A binder for this site on an Immunity protein 35 domain-containing protein from Nocardiopsis faced a mixed chemical problem. Much of the surface consists of loops, where greasy side chains lie beside acidic groups and exposed backbone. Covering the greasy parts strips water from their polar neighbours, which then need new partners.

Target sequence: MLTLLSTDEDMCSMMTKEEAIEVARKFFDDAVGKLILQGGMISERDIFCHEKYVVLPWDSIAFLKEGKWEECFIGNAPIRVDRETGGCEFIGVRQAVEYRKLGFPV

The starting design, an 89-residue minibinder: PKREVIEVFDLLDKLVDLGAKKEVDEKAVEEVVKEIKSRLDKMENKVLVNRIEWILFKIQILIEKGKIAKVKAKQKLKLYKNEFLNELN

In silico complex, binder last:
């Protein structure tokens, strides 16, 4: 009983998936806040977790909501959030290849 | 450094032309991709290199899927090229 409570307290140091998504939204807005091609959004159905990370693909609203594949973005590296630190980054191609090998939607 | 960016985007534009054809010449695509990667290896601005590497990666995926929209893809390349050149000022 007491051991379980101690274990739960230690795990509370990592943000939840929902908290990480909110951190990523702020990072997205800040990093592409001057996006001339307005109409990008995080692809919520393609968000995945792997290890301590939450990875958030994003693309044009026209593509994601309307299926207009010709309007997809080409410079839209996914956002990755470290749930332990709150650190955000756009992933590199090497990391994207590894995620694809694992079957994730990158 | 601006010349390096211009030349890489010229190659990306050529890659779009090759990928938009009904019958994709895979050897020609491979040679252009190889040349782009060679030029990126020589560039010092690693943040910019990473961004261009993603553009190349996405174009290769679209070619593989047969989903290159030539006019739209070239428009996107022009926007990114101008953004990157402005960042070098």
């Amino acid at each position: 009983m007491l051991t379980l409570l101690s274990t739960d307290e230690d795990m509370c140091s990592m943000m939840t998936k929902e908290e990480a998504i909110e951190v990523a939204r702020k990072f997205f807005d800040d990093a592409v806040g001057k996006l001339i091609l307005q109409g990008g959004m995080i692809s919520e159905r393609d968000i995945f977790c792997h290890e301590k990370y939450v990875v958030l693909p994003w693309d044009s609203i026209a593509f994601l909501k309307e299926g207009k594949w010709e309007e997809c973005f080409i410079g839209n590296a996914p956002i990755r959030v470290d749930r332990e630190t709150g650190g955000c980054e756009f992933i590199g191609v090497r990391q994207a290849v590894e995620y694809r090998k694992l079957g994730f939607p990158v | 450094p601006k010349r390096e960016v211009i030349e890489v985007f010229d190659l990306l534009d050529k890659l779009v032309d090759l990928g938009a054809k009904k019958e994709v010449d895979e050897k020609a695509v491979e040679e252009v991709v190889k040349e782009i990667k060679s030029r990126l290896d020589k560039m010092e601005n690693k943040v910019l290199v990473n961004r261009i590497e993603w553009i190349l990666f996405k174009i290769q995926i679209l070619i593989e899927k047969g989903k290159i929209a030539k006019v739209k893809a070239k428009q996107k390349l022009k926007l990114y090229k101008n953004e990157f050149l402005n960042e070098l000022n």

All structures and outcomes here were computed rather than measured, with changes in binding judged by how a structure prediction model rated each interface.

The binder met the target mainly through helices 3 and 4. A script chose substitutions in the binder, and each mutant was compared with the template, the best design up to that point.

## Mutant 1: F57Y and K72H

F57, on helix 3, rested against the target's V93, A96 and V97, while K72, on helix 4, touched the target's E70 and formed a salt bridge with E71. With F57Y and K72H together, predicted affinity was lower. Tyrosine gave up V97 and hydrogen-bonded to the target's R100, and histidine replaced the salt bridge with a hydrogen bond. Either exchange could have been responsible.

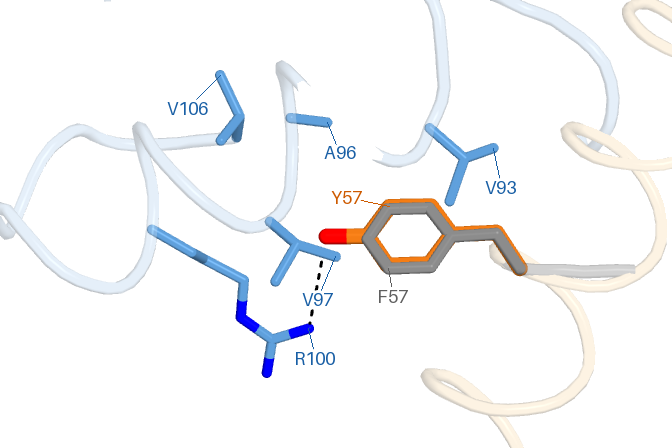
F57Y beside target V93, A96, V97, R100 and V106, with the old side chain gray, the new one orange and target residues blue. Dashes in these pictures mark polar contacts in a single prediction; the text counts only contacts that most of the models share.

## Mutant 2: F57S

F57S removed the ring that covered the target's V93, A96 and V97. The mutant ranked worse. Serine made no lasting contact, and although other contacts rearranged, the likeliest cost was leaving that hydrophobic patch bare.

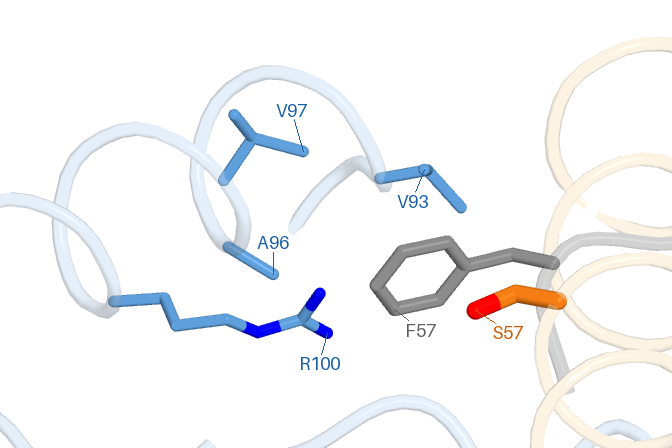
F57S with target V93, A96, V97 and R100.

## Mutant 3: Y80H

On helix 4, Y80 lay against the target's I74 and G75 and hydrogen-bonded to the G75 backbone. Y80H was predicted to be helpful, and this mutant became the template. Histidine kept I74 and exchanged G75 for the target's L37. Meanwhile the binder's L79 reached target I36, and its E83 bonded to that residue's backbone. The smaller ring may have let helix 4 settle against this second loop.

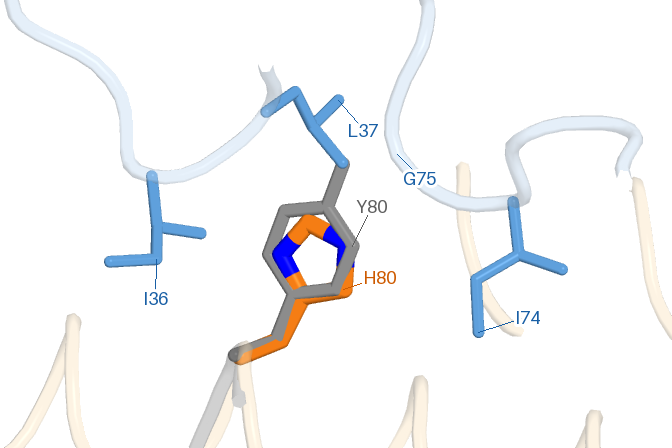
Y80H among target I36, L37, I74 and G75.

## Mutant 4: R51S and L77A

R51S shortened a helix 3 residue that only grazed the target's L35, and L77A trimmed a helix 4 residue that leaned on the target's I74. Predicted affinity was far lower. Neither new side chain held a contact, the binder shifted position, and its K72 lost the salt bridge to target E71. Losing leucine's support beside I74 was a plausible cause, though neither substitution was tested alone.

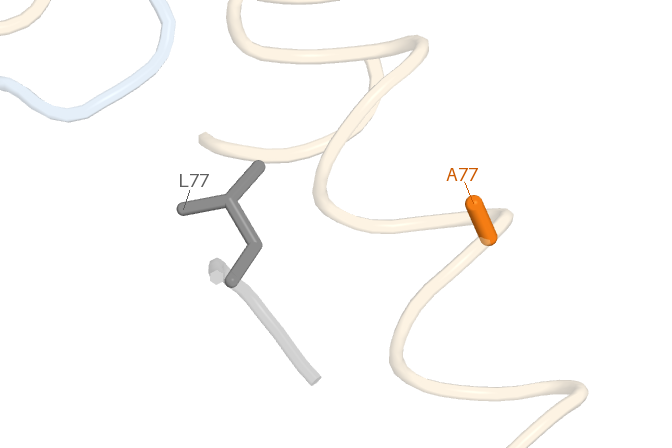
L77A, with the old binder superimposed on the new pose.

## Mutant 5: E83R

E83, on helix 4, touched the target's I36 and hydrogen-bonded to its backbone. Reversing the charge with E83R was predicted to be harmful. Arginine bonded to the target's K34 backbone and lay along L35 and I36, but the binder's L77 and H80 lost their packing against target I74. That loss may have outweighed the new contacts.

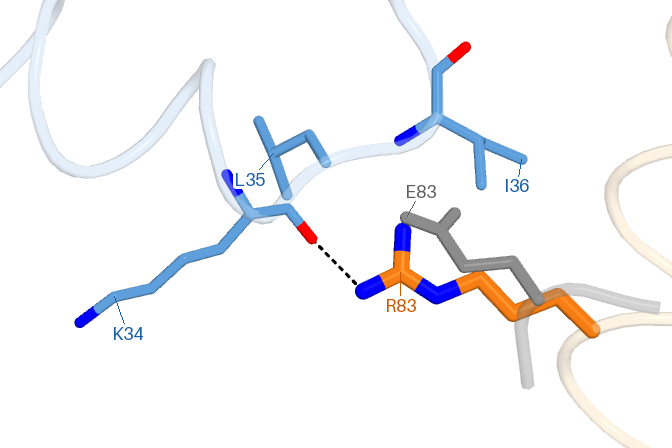
E83R next to target K34, L35 and I36.

## Mutant 6: F57M and E83W

In this template, F57 touched the target's V93, A96 and R100, and E83 held the target's I36. Combining F57M with E83W gave a design that ranked worse. Methionine reached only V93, while tryptophan stayed against I36 without the backbone hydrogen bond. Both positions gave something up, so the cost may have been shared.

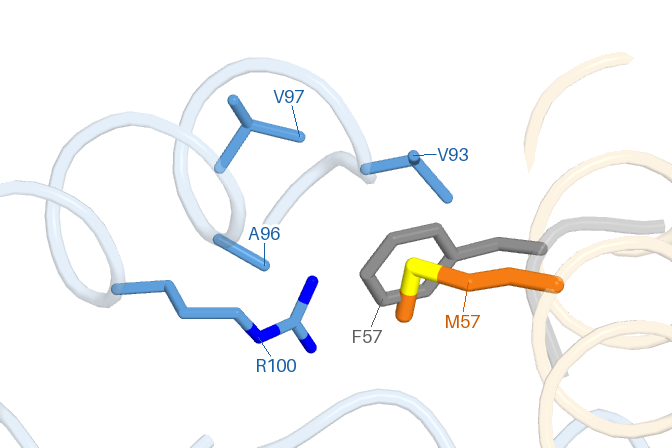
F57M with target V93, A96, V97 and R100.

## Mutant 7: R51Q and F57L

R51Q replaced the arginine that brushed target L35, and F57L replaced the ring over target V93, A96 and R100. The pair lowered predicted affinity. Glutamine found no steady partner, and leucine hardly reached V93. Hydrophobic character alone seemed insufficient at position 57, although R51Q could also have contributed.

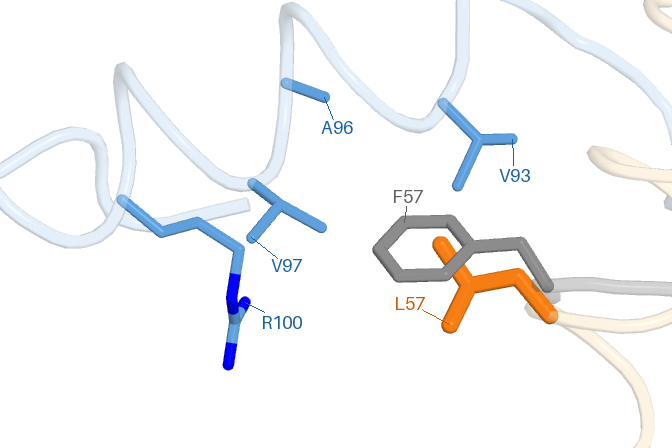
F57L facing target V93, A96, V97 and R100.

## Mutant 8: W54N

W54, on helix 3, spread across the target loop from G75 to P78 and also touched I91, V93 and A96. The W54N mutant ranked worse. Asparagine retained only V93, suggesting that this small amide covered too little of the surface to stand in for a broad ring.

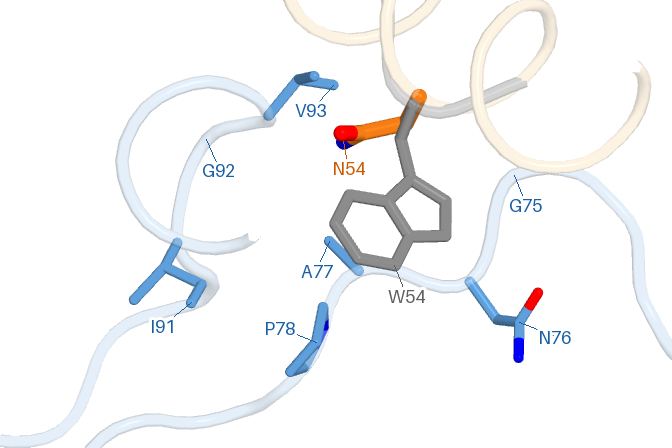
W54N with target G75 to P78 and I91 to V93.

## Mutant 9: W54H and I59M

W54H exchanged the same wide-reaching tryptophan for histidine, while I59M changed a helix 3 residue with no stable target contact. Predicted affinity was higher, and both substitutions entered the template. Histidine sat against the target's G75, A77, G92 and V93 and hydrogen-bonded to the backbone at I91 and V93. The binder's N50 and H80 also gained backbone bonds, to target V93 and I74 respectively.

Histidine's flat ring carries nitrogens that can donate and accept hydrogen bonds, which plausibly suited this exposed backbone. M59 had no steady contact, but an indirect contribution could not be excluded.

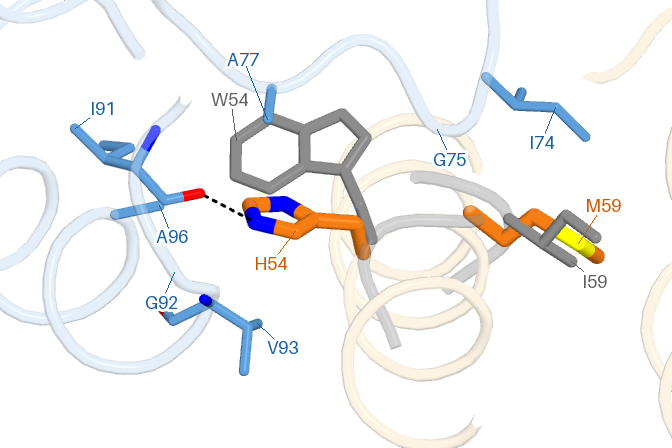
W54H and I59M with target I74, G75, A77, I91, G92, V93 and A96.

## Mutant 10: E53M and H54Y

E53, on helix 3, touched the target's V93, and neighbouring H54 bonded to the target backbone at I91 and V93. E53M with H54Y ranked about the same, so the template stayed. Methionine kept the V93 contact. Tyrosine lost histidine's hydrogen bonds but covered target G75 to P78 and A96, so packing may have made up for the missing polar contacts.

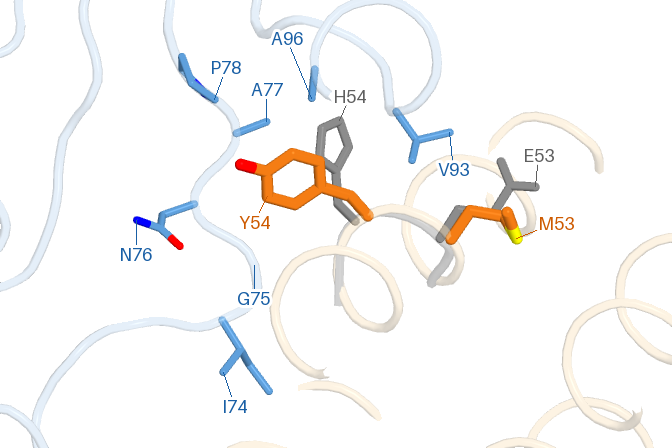
H54Y and E53M with target I74 to P78, V93 and A96.

## Mutant 11: H80D

H80 spanned the target's I36, L37 and I74 and hydrogen-bonded to the I74 backbone. With H80D, the design ranked far worse. Aspartate only skimmed I74, and the binder's L79 and E83 both let go of I36. A short, charged side chain was probably a poor match for this greasy junction between loops.

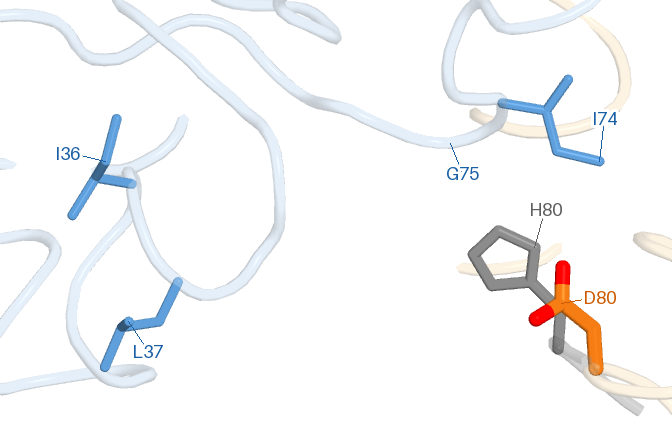
H80D among target I36, L37, I74 and G75.

## Mutant 12: F57I

F57 now covered the target's V93, A96, V97 and R100. F57I was predicted to be harmful. Isoleucine touched only V93, and the binder's K58 lost its hydrogen bond to target N76. Like leucine and methionine, isoleucine apparently could not match the phenyl ring's broad face.

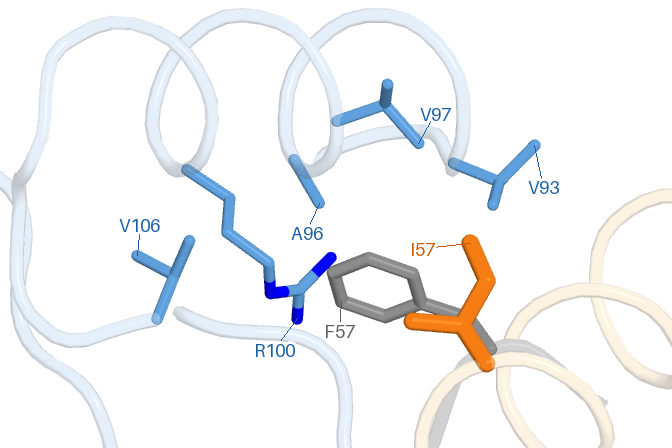
F57I beside target V93, A96, V97, R100 and V106.

## Mutant 13: K72E and E83A

K72E reversed the charge that paired with target E71, and E83A shortened a side chain resting on target I36. Together they were predicted to be harmless, but brought no clear gain and were not kept. The salt bridge disappeared, though glutamate still touched target E70 and alanine still met I36. New contacts from the binder's K76 to E71 and F84 to I36 may have compensated.

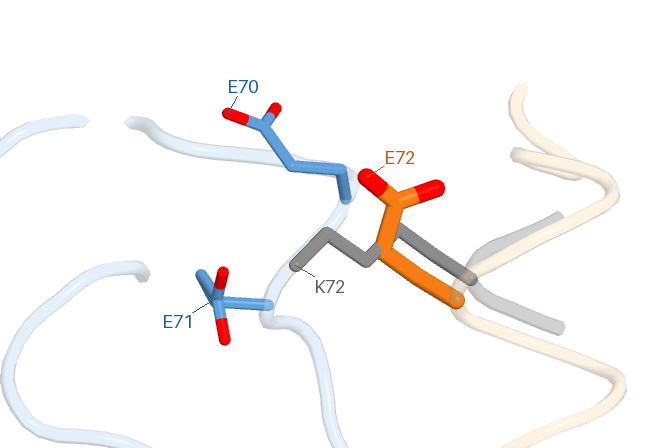
K72E with target E70 and E71.

## Mutant 14: E53G

E53G removed the helix 3 side chain that lay against the target's V93. The mutant ranked better and became the template. Glycine scarcely touched V93 and nothing new formed elsewhere, so the contacts did not explain the gain.

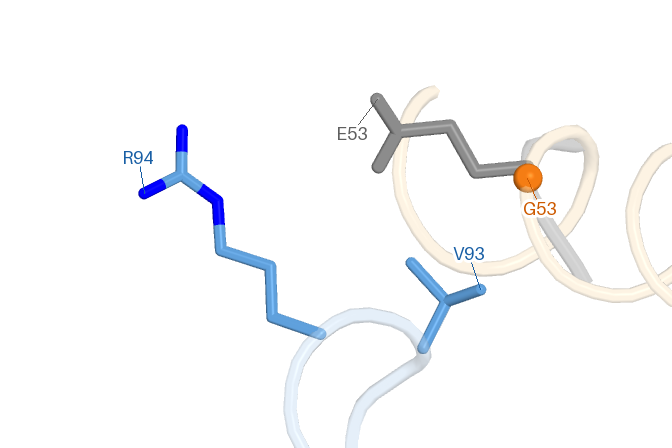
E53G near target V93 and R94.

## Mutant 15: G53P

G53P put proline in place of the glycine that just brushed target V93. Predicted affinity fell, even though proline restored fuller contact with V93. Proline lacks the backbone NH used in helical hydrogen bonding and may have strained helix 3, consistent with the binder's N50 losing its bond to the V93 backbone.

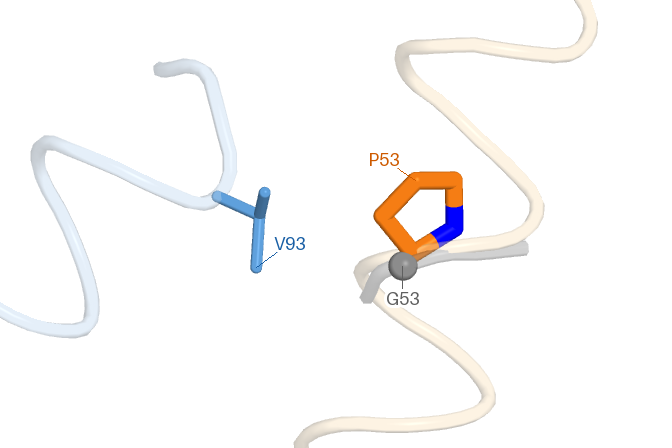
G53P next to target V93.

## Mutant 16: L77I

L77 supported the target's I74 from helix 4. L77I left predicted affinity essentially unchanged and was not carried forward. Isoleucine made the same contact, suggesting that hydrophobic bulk mattered more here than exact branching.

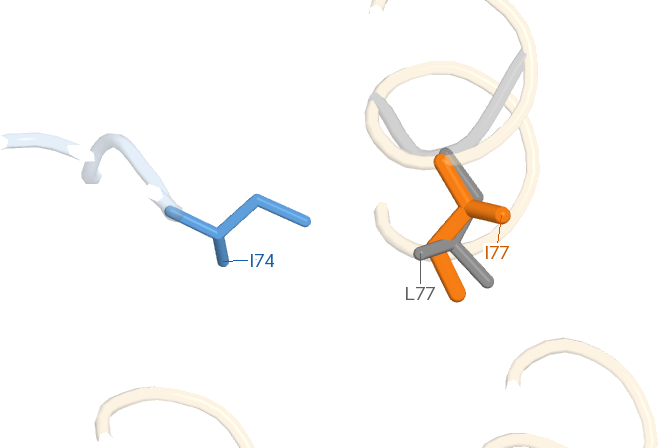
L77I beside target I74.

## Mutant 17: I61D and L79H

I61, on helix 3, lay along the target's R100, and L79, on helix 4, touched the target's I36. The mutant carrying I61D and L79H ranked worse. Aspartate formed a salt bridge with R100, but the binder's E64 lost its own bridge to that residue. H79 made no lasting contact, and the binder's H80 and E83 parted from target L37 and I36 respectively. The pair seemed to trade one salt bridge for another while loosening helix 4.

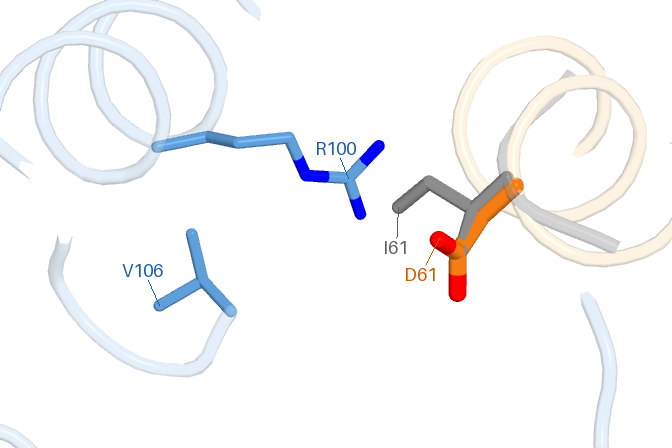
I61D with target R100 and V106.

## The final design

The best design was mutant 14, which carried E53G, W54H, I59M and Y80H. It ranked far better than the start, and its interface was predicted with confidence.

Final sequence: PKREVIEVFDLLDKLVDLGAKKEVDEKAVEEVVKEIKSRLDKMENKVLVNRIGHILFKMQILIEKGKIAKVKAKQKLKLHKNEFLNELN

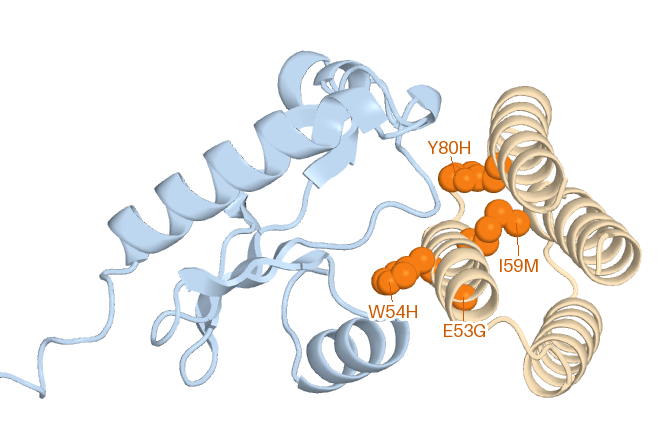
The final complex, with the target pale blue, the binder pale orange and side chains that differ from the start as orange spheres.

## What this target wants

On binder helix 3, the predictions favored phenylalanine at 57, covering the target's V93, A96 and V97. Every mutant that replaced it ranked worse. Position 54 did best with a ring: histidine, introduced with I59M, bonded to the target backbone, and tyrosine paired with E53M ranked similarly. Glycine was preferred to glutamate at 53 for unclear reasons.

On helix 4, the predictions favored histidine at 80, linking the target's I36 and L37 with I74, and leucine or isoleucine at 77. The binder's K58 and K76 bonded to the target loop around I74, and K58 also paired with target D59, but neither lysine was varied. The salt bridge from binder K72 appeared dispensable, at least alongside E83A.

The modelled results argued against aspartate at 80 above all, and against proline at 53, asparagine at 54 and arginine at 83. Paired substitutions also cast doubt on giving up hydrophobic bulk at 77 and 79. Overall, the predictions favored keeping the target's greasy patches covered while offering hydrogen bonds to the backbone beside them.